Q: What chemical problem does this site pose for a binder?

A: The target, a transcriptional regulator from Eubacteriales, presents a greasy helical patch of methionine, isoleucine and phenylalanine, bordered by lysines and acidic residues. A binder, here a nanobody, has to cover the patch while accommodating both kinds of charge. All structures and outcomes discussed here are computed, not measured.

Q: These are the sequences, each numbered sequentially rather than by an antibody scheme.

Target: MKEKLTGYLKMIGKNQGELAKILDIQENTLSFKINGKKDFKMSEMIAITKLIKTKLPNVTMDEIFFKQ

Starting nanobody: DVQLVESGGGSVQAGGSLRLSCAASGKSISTYNMGWFRQAPGKEREGVAAGDAEDNIFYYADSVKGRFTVSLDNAENTVYLQMNSLKPEDTALYYCAAEDKDSTRSDSWRDPDYWGQGTQVTVSS

Here is the predicted structure of the unmutated complex.
């Protein structure tokens, strides 16, 4: 998950700080979630998936969060 | 708060179709992110589809993509899961779930704020 999510964010030109702002959460909270220390909420996964699809329309939530 | 009641489960032959319904009461489904989950015997519960009911945009697990479709009826405050080309592997208890779009109570996609009781889908070969 960490590598996939970080890679997709890079591909669309976003970093973790920008994503934290979009999700309205603290950057350290986002870091915990990306590193698997804390789960994402459904709303967060939907928002991240929608964001990535703006540039990579074929990427699925499963590819981001549930596959290696 | 919202109450969710699933219906439409049953037994069907492989290749068949079923439509599940999730009737919501209390608040409009447009205020929630809606999801469908399933749990097969002896397996962990898994996400099937999730989306923003207001925008009618839903994302699907790869195992069901192209076969399952979520739709909604705002007048009936109901979310549907149309299941086509069913396989024995789709056999499970199917749950409807909802999370407030700005929820502060849920901290995991595995545990949305509200759950239905589930409806059983059985696909025989």
């Amino acid at each position: 998950m960490k590598e996939k999510l970080t890679g997709y964010l890079k591909m669309i030109g976003k970093n973790q700080g920008e994503l934290a702002k979009i999700l309205d959460i603290q950057e350290n909270t986002l870091s915990f979630k990306i590193n698997g220390k804390k789960d994402f909420k459904m709303s967060e996964m939907i928002a991240i998936t929608k964001l990535i699809k703006t540039k990579l329309p074929n990427v699925t939530m499963d590819e981001i969060f549930f596959k290696q | 708060d919202v109450q969710l009641v699933e219906s439409g489960g049953g037994s069907v032959q492989a290749g068949g179709s079923l439509r599940l319904s999730c009737a919501a009461s209390g608040k409009s489904i447009s205020t929630y992110n809606m999801g469908w989950f399933r749990q097969a015997p002896g397996k962990e519960r898994e996400g099937v589809a999730a989306g923003d009911a207001e925008d009618n945009i839903f994302y699907y697990a790869d195992s069901v993509k192209g076969r399952f479709t979520v739709s909604l009826d705002n007048a009936e405050n109901t979310v549907y899961l149309q299941m086509n080309s069913l396989k024995p592997e789709d056999t499970a208890l199917y749950y409807c779930a909802a999370e407030d779009k700005d929820s502060t109570r849920s901290d995991s996609w595995r545990d949305p704020d509200y759950w239905g009781q589930g409806t059983q889908v059985t696909v025989s070969s």

Does Y59L, in CDR2, make the binder less effective?

A: No, it is predicted to be equally effective. The binder's Tyr59 only grazes target Met61, whereas leucine packs against Met45, Met61 and Phe66. Elsewhere, binder Asp107 gains contact with target Lys38, and binder Trp109 loses its packing on target Asp39. These changes bring no net gain, so the starting design remains the current lead.

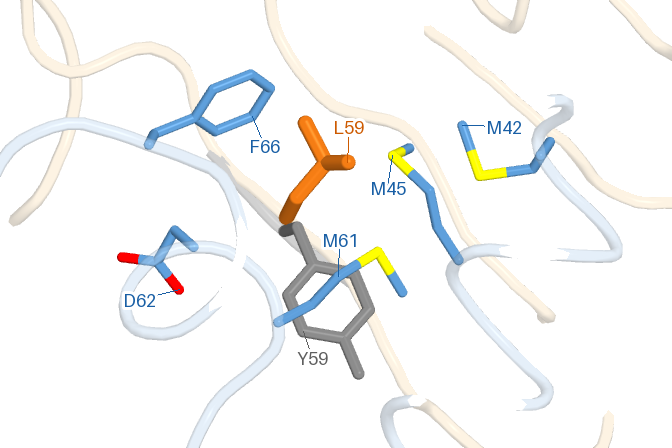
Y59L near target Met45, Met61 and Phe66, with the old binder overlaid on the new pose; close-ups show old side chains in gray, new ones in orange and target residues in blue. Each close-up shows one of several predicted models, with close polar atoms joined by dashes; a bond that most other predictions lack is treated as absent in the text.

Q: Is S108T, in CDR3, deleterious to binding?

A: No, it is predicted to be neutral. Threonine keeps serine's hydroxyl, along with its hydrogen bond and packing with target Asp39. A new backbone hydrogen bond between binder Asp62 and the target's own Asp62 brings no evident benefit. Serine stays.

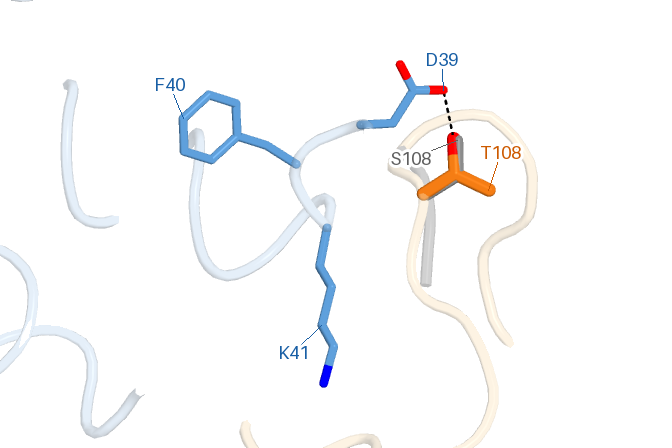
S108T beside target Asp39, Phe40 and Lys41.

Q: Any binding penalty from Y59H?

A: None is predicted, and no bonus either. In place of tyrosine's glancing contact, histidine hydrogen-bonds to target Asp62 and packs on Phe66, while binder Ile57 picks up target Ile46. Position 59 seems to accept different chemistries, but the current lead is unchanged.

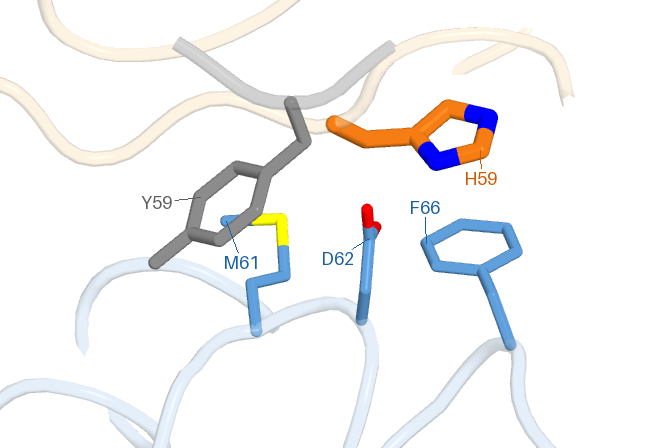
Y59H near target Met61, Asp62 and Phe66, with the old binder overlaid on the new pose.

Q: Is the D107N/S108I variant a stronger binder than the current lead, or a weaker one?

A: A weaker one by prediction, so it is dropped. In CDR3, Asp107 lightly touches target Asp39 and Lys41, and Ser108 hydrogen-bonds to Asp39. The variant has no reliable pose. Isoleucine's lack of a hydroxyl is a plausible cause, but the lost charge at 107 could also matter.

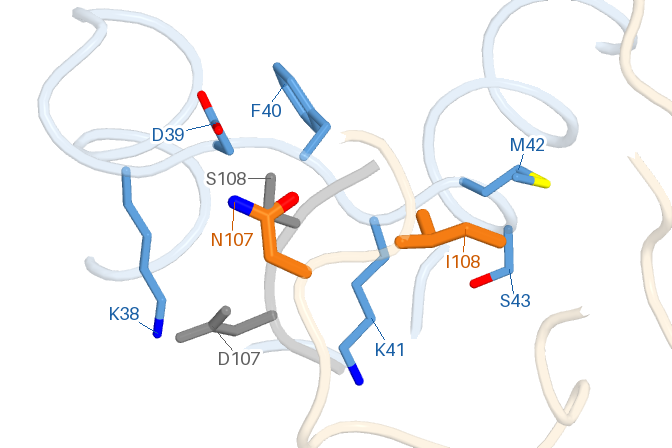
D107N/S108I overlaid on the earlier pose, near target Lys38 through Ser43.

Q: Is binding gained or reduced with S106D/W109M, both in CDR3?

A: Reduced, the prediction says, and neither substitution is kept. Binder Ser106 only brushes target Lys41, but Trp109 lies against Asp39, Met42, Met45 and Phe66, and its backbone hydrogen-bonds to that of Phe40. The variant cannot be placed with confidence. Flexible methionine may be a poor replacement for a broad ring, though the added aspartate may share the blame.

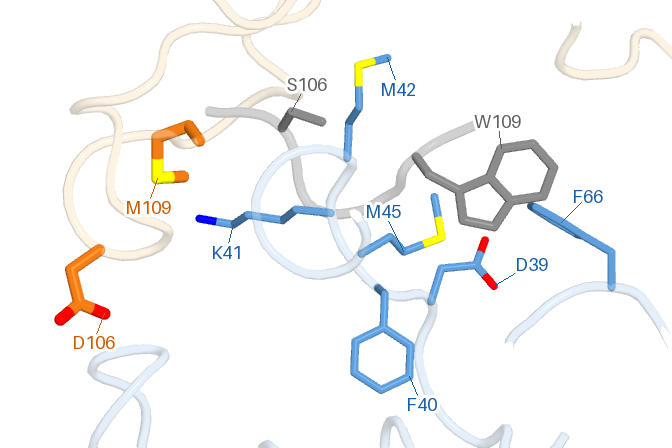
S106D/W109M overlaid on the earlier pose, near target Asp39, Met42, Met45 and Phe66.

Q: Would the S103P variant outcompete the current lead?

A: Plausibly not; they look evenly matched in the models. Serine and proline at this CDR3 position both just skim target Lys41, so the loop appears to tolerate a more rigid residue without profiting from it. Serine is retained.

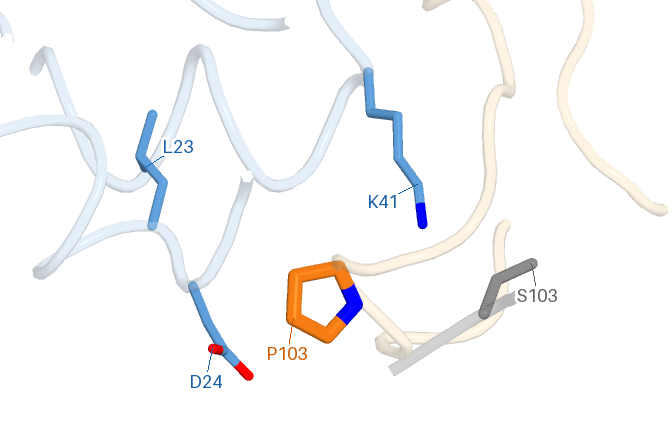
S103P near target Leu23, Asp24 and Lys41, with the old binder overlaid on the new pose.

Q: Does R110K render the binder less effective?

A: No, it is expected to work equally well. Lysine preserves the salt bridge that this CDR3 arginine makes with target Asp39, suggesting that either positive side chain will serve. The current lead keeps arginine.

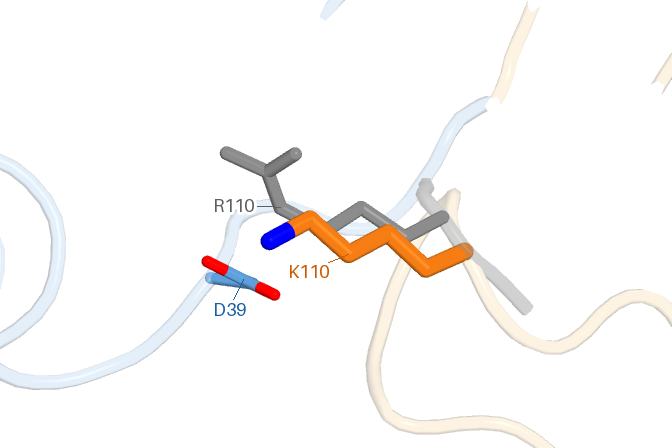
R110K facing target Asp39.

Q: Is W109Y deleterious?

A: No, it is predicted to be advantageous, and the variant becomes the current lead. Like tryptophan, tyrosine packs on target Asp39, Met42, Met45 and Phe66 and keeps the backbone hydrogen bond with Phe40. The smaller ring may fit more comfortably, but the unchanged contacts do not explain the gain.

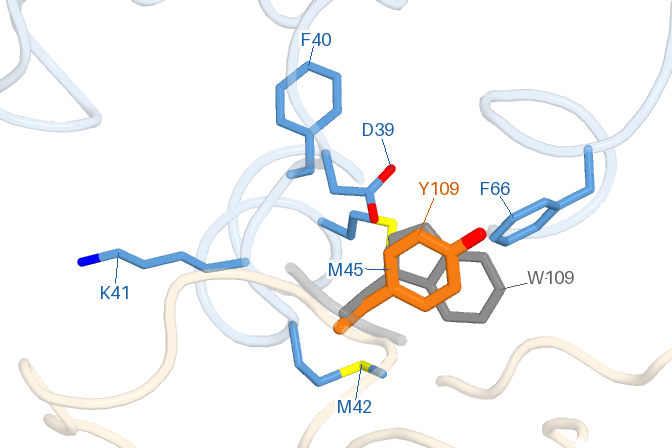
W109Y against target Asp39, Phe40, Met42, Met45 and Phe66.

Q: Any penalty from N33R, in CDR1?

A: Yes, a large predicted penalty, so it is discarded. Binder Asn33 rests on target Met42 and Ile46, while the arginine variant has no dependable pose. A positive charge is probably unwelcome against these nonpolar side chains, especially with target Lys50 nearby.

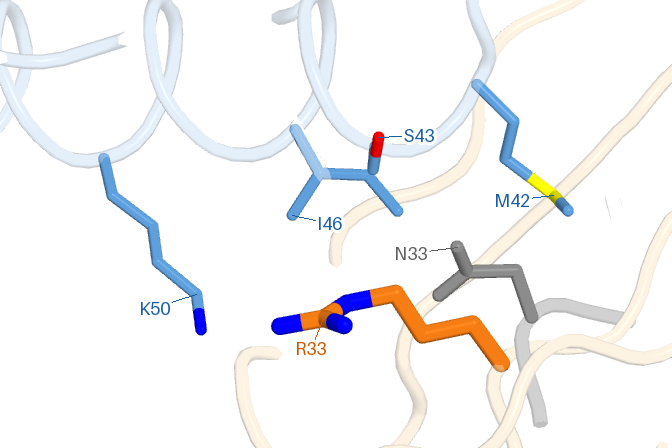
N33R near target Met42, Ser43, Ile46 and Lys50.

Q: Does D55E, in CDR2, give a stronger binder or a weaker one?

A: Neither; it is modelled as binding equivalently. Glutamate packs on target Lys50 and forms a salt bridge with it, just as aspartate does. Binder Asp52 loses its own bridge to that lysine at no apparent net cost. Asp55 stays.

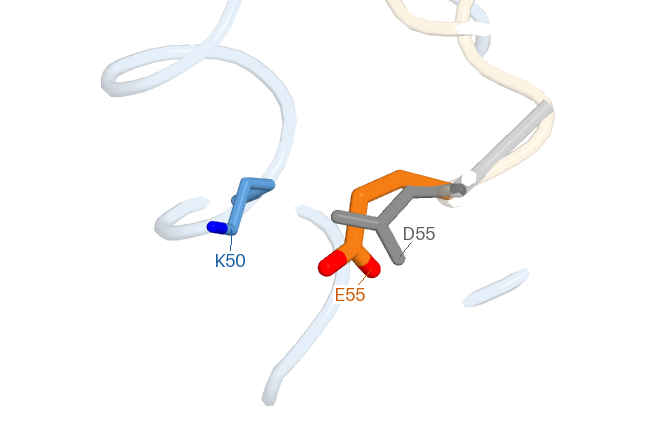
D55E facing target Lys50.

Q: Is binding gained or reduced with S108M?

A: Predicted binding is sharply reduced, and serine stays. Methionine cannot supply serine's hydrogen bond to target Asp39, and no credible pose emerges. Since threonine is tolerated and the isoleucine-containing variant is weaker, this position appears to need a small residue with a hydroxyl.

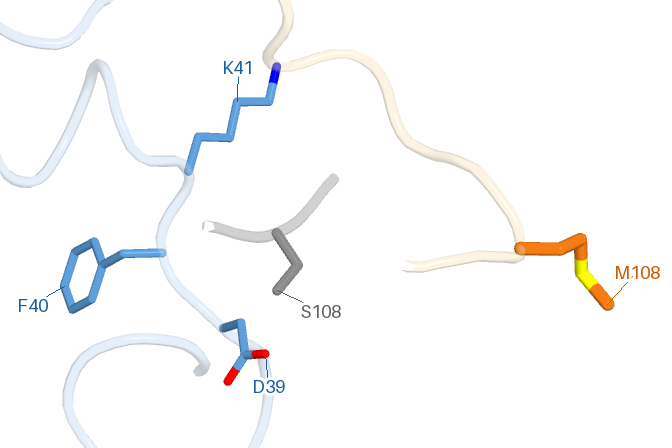
S108M overlaid on the earlier pose, beside target Asp39, Phe40 and Lys41.

Q: Would I57K/Y59W, both in CDR2, outcompete the current lead?

A: No, it is expected to lose by a wide margin and is set aside. In the current lead, Ile57 packs on target Thr49 and Lys50, and Tyr59 now packs on Met42, Met61 and Phe66. The variant's placement is uncertain. Lysine might repel target Lys50, or tryptophan might be too bulky; the pair cannot separate these effects.

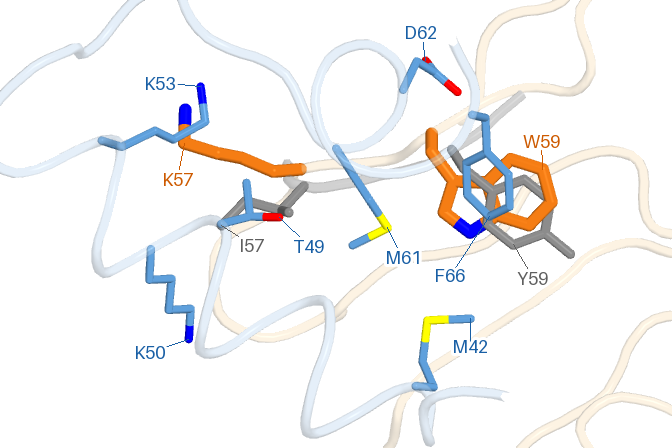
I57K/Y59W overlaid on the earlier pose, near target Thr49, Lys50, Met61 and Phe66.

Q: Does Y59V make the binder less effective?

A: Yes, less effective by prediction, so tyrosine remains. Without the ring that covers target Met42, Met61 and Phe66, there is no convincing pose. Short, branched valine may lack the reach of leucine and histidine, although those are tolerated in the starting design, a slightly different setting.

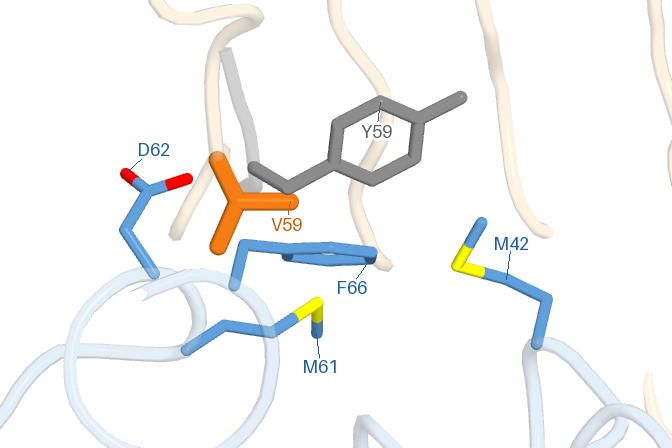
Y59V overlaid on the earlier pose, near target Met42, Met61, Asp62 and Phe66.

Q: Is F58Y, in CDR2, deleterious?

A: No, it comes out neutral in the prediction. Either ring makes only marginal contact with target Met61 and Asp62, so the added hydroxyl seems to have little to do. Phenylalanine is kept.

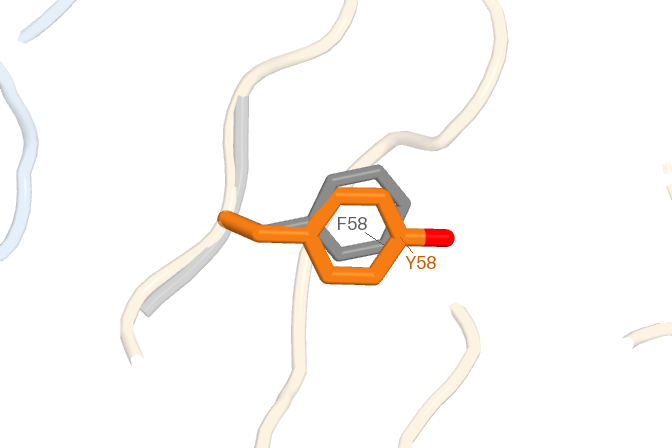
F58Y, with no target residue close enough to be drawn.

Q: Any penalty from Y32F, in CDR1?

A: None; it brings a predicted bonus and joins W109Y in the current lead. Neither tyrosine nor phenylalanine touches the target consistently here, though binder Asp62, in the framework, gains a hydrogen bond to target Thr60. The effect may be indirect, through loop shape or binder orientation, but the contacts leave that open.

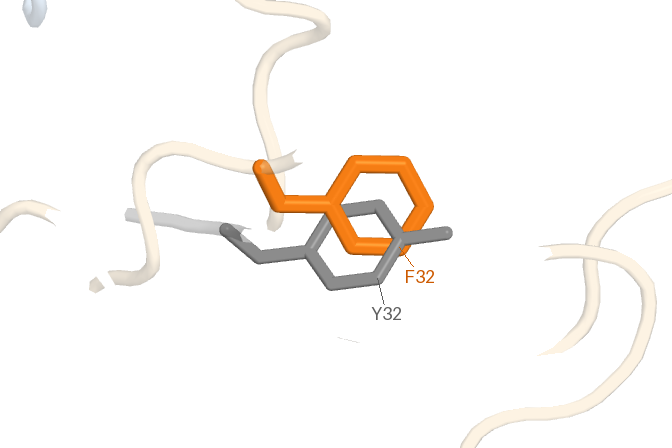
Y32F, with no target residue near enough to appear.

Q: Which describes N33Y/A53V, a stronger binder or a weaker one?

A: A much stronger one by prediction, and it becomes the current lead. Tyr33 keeps asparagine's packing on target Met42 and Ile46 and adds Ser43. Position 53, in CDR2, has no persistent target contact as alanine or valine. In CDR3, binder Glu99 gains packing and a salt bridge with target Lys41, plus a hydrogen bond to the Met42 backbone, while binder Ser103 loses a backbone hydrogen bond to Lys41. An uncharged ring plausibly suits the greasy patch, but neither substitution can be credited alone.

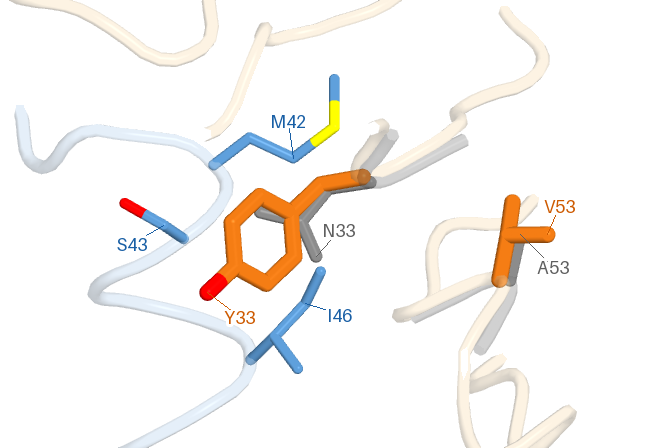
N33Y/A53V with target Met42, Ser43 and Ile46.

Q: Which design is best overall?

A: The one carrying Y32F/N33Y/A53V/W109Y. It has a confidently modelled interface and is predicted to bind far better than the start.

Final nanobody: DVQLVESGGGSVQAGGSLRLSCAASGKSISTFYMGWFRQAPGKEREGVAAGDVEDNIFYYADSVKGRFTVSLDNAENTVYLQMNSLKPEDTALYYCAAEDKDSTRSDSYRDPDYWGQGTQVTVSS

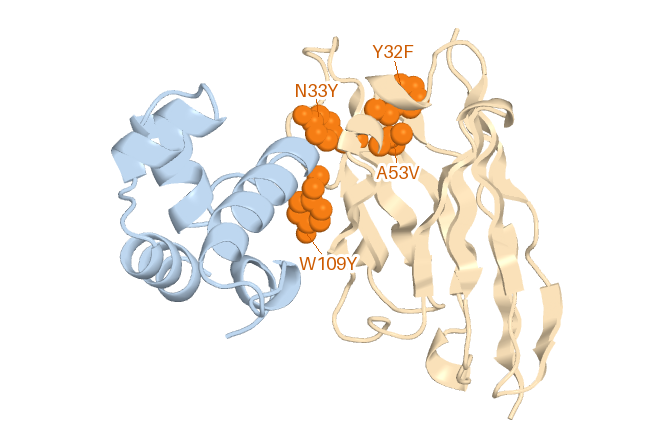
The final complex, with the target in pale blue, the binder in pale orange and side chains that differ from the start as orange spheres.

Q: What does this target want from a binder?

A: The predictions favor aromatic cover for the patch around target Met42. Binder Tyr109 also reaches Met45 and Phe66, and Tyr33 reaches Ile46, with Phe37 and Pro112 adding packing on Met42. Tyr59 ends up against target Thr49, Lys53 and Met61, and its position seems to need more reach than valine offers. Away from direct contact, Phe32 is preferred to tyrosine, and Val53 accompanies Tyr33.

Around the rim, they favor complementary polar groups: a small hydroxyl residue at binder 108 and a positive charge at 110 for target Asp39, an acid at 55 for Lys50, and Glu99 for Lys41 and Ser43. Binder Asp62 pairs with target Thr60 and Lys67, though it lies close to the like charges of target Asp62 and Glu63.

They disfavor arginine at binder 33, methionine at 108 and valine at 59, as well as the pairs D107N/S108I, S106D/W109M and I57K/Y59W, whose individual contributions remain unresolved.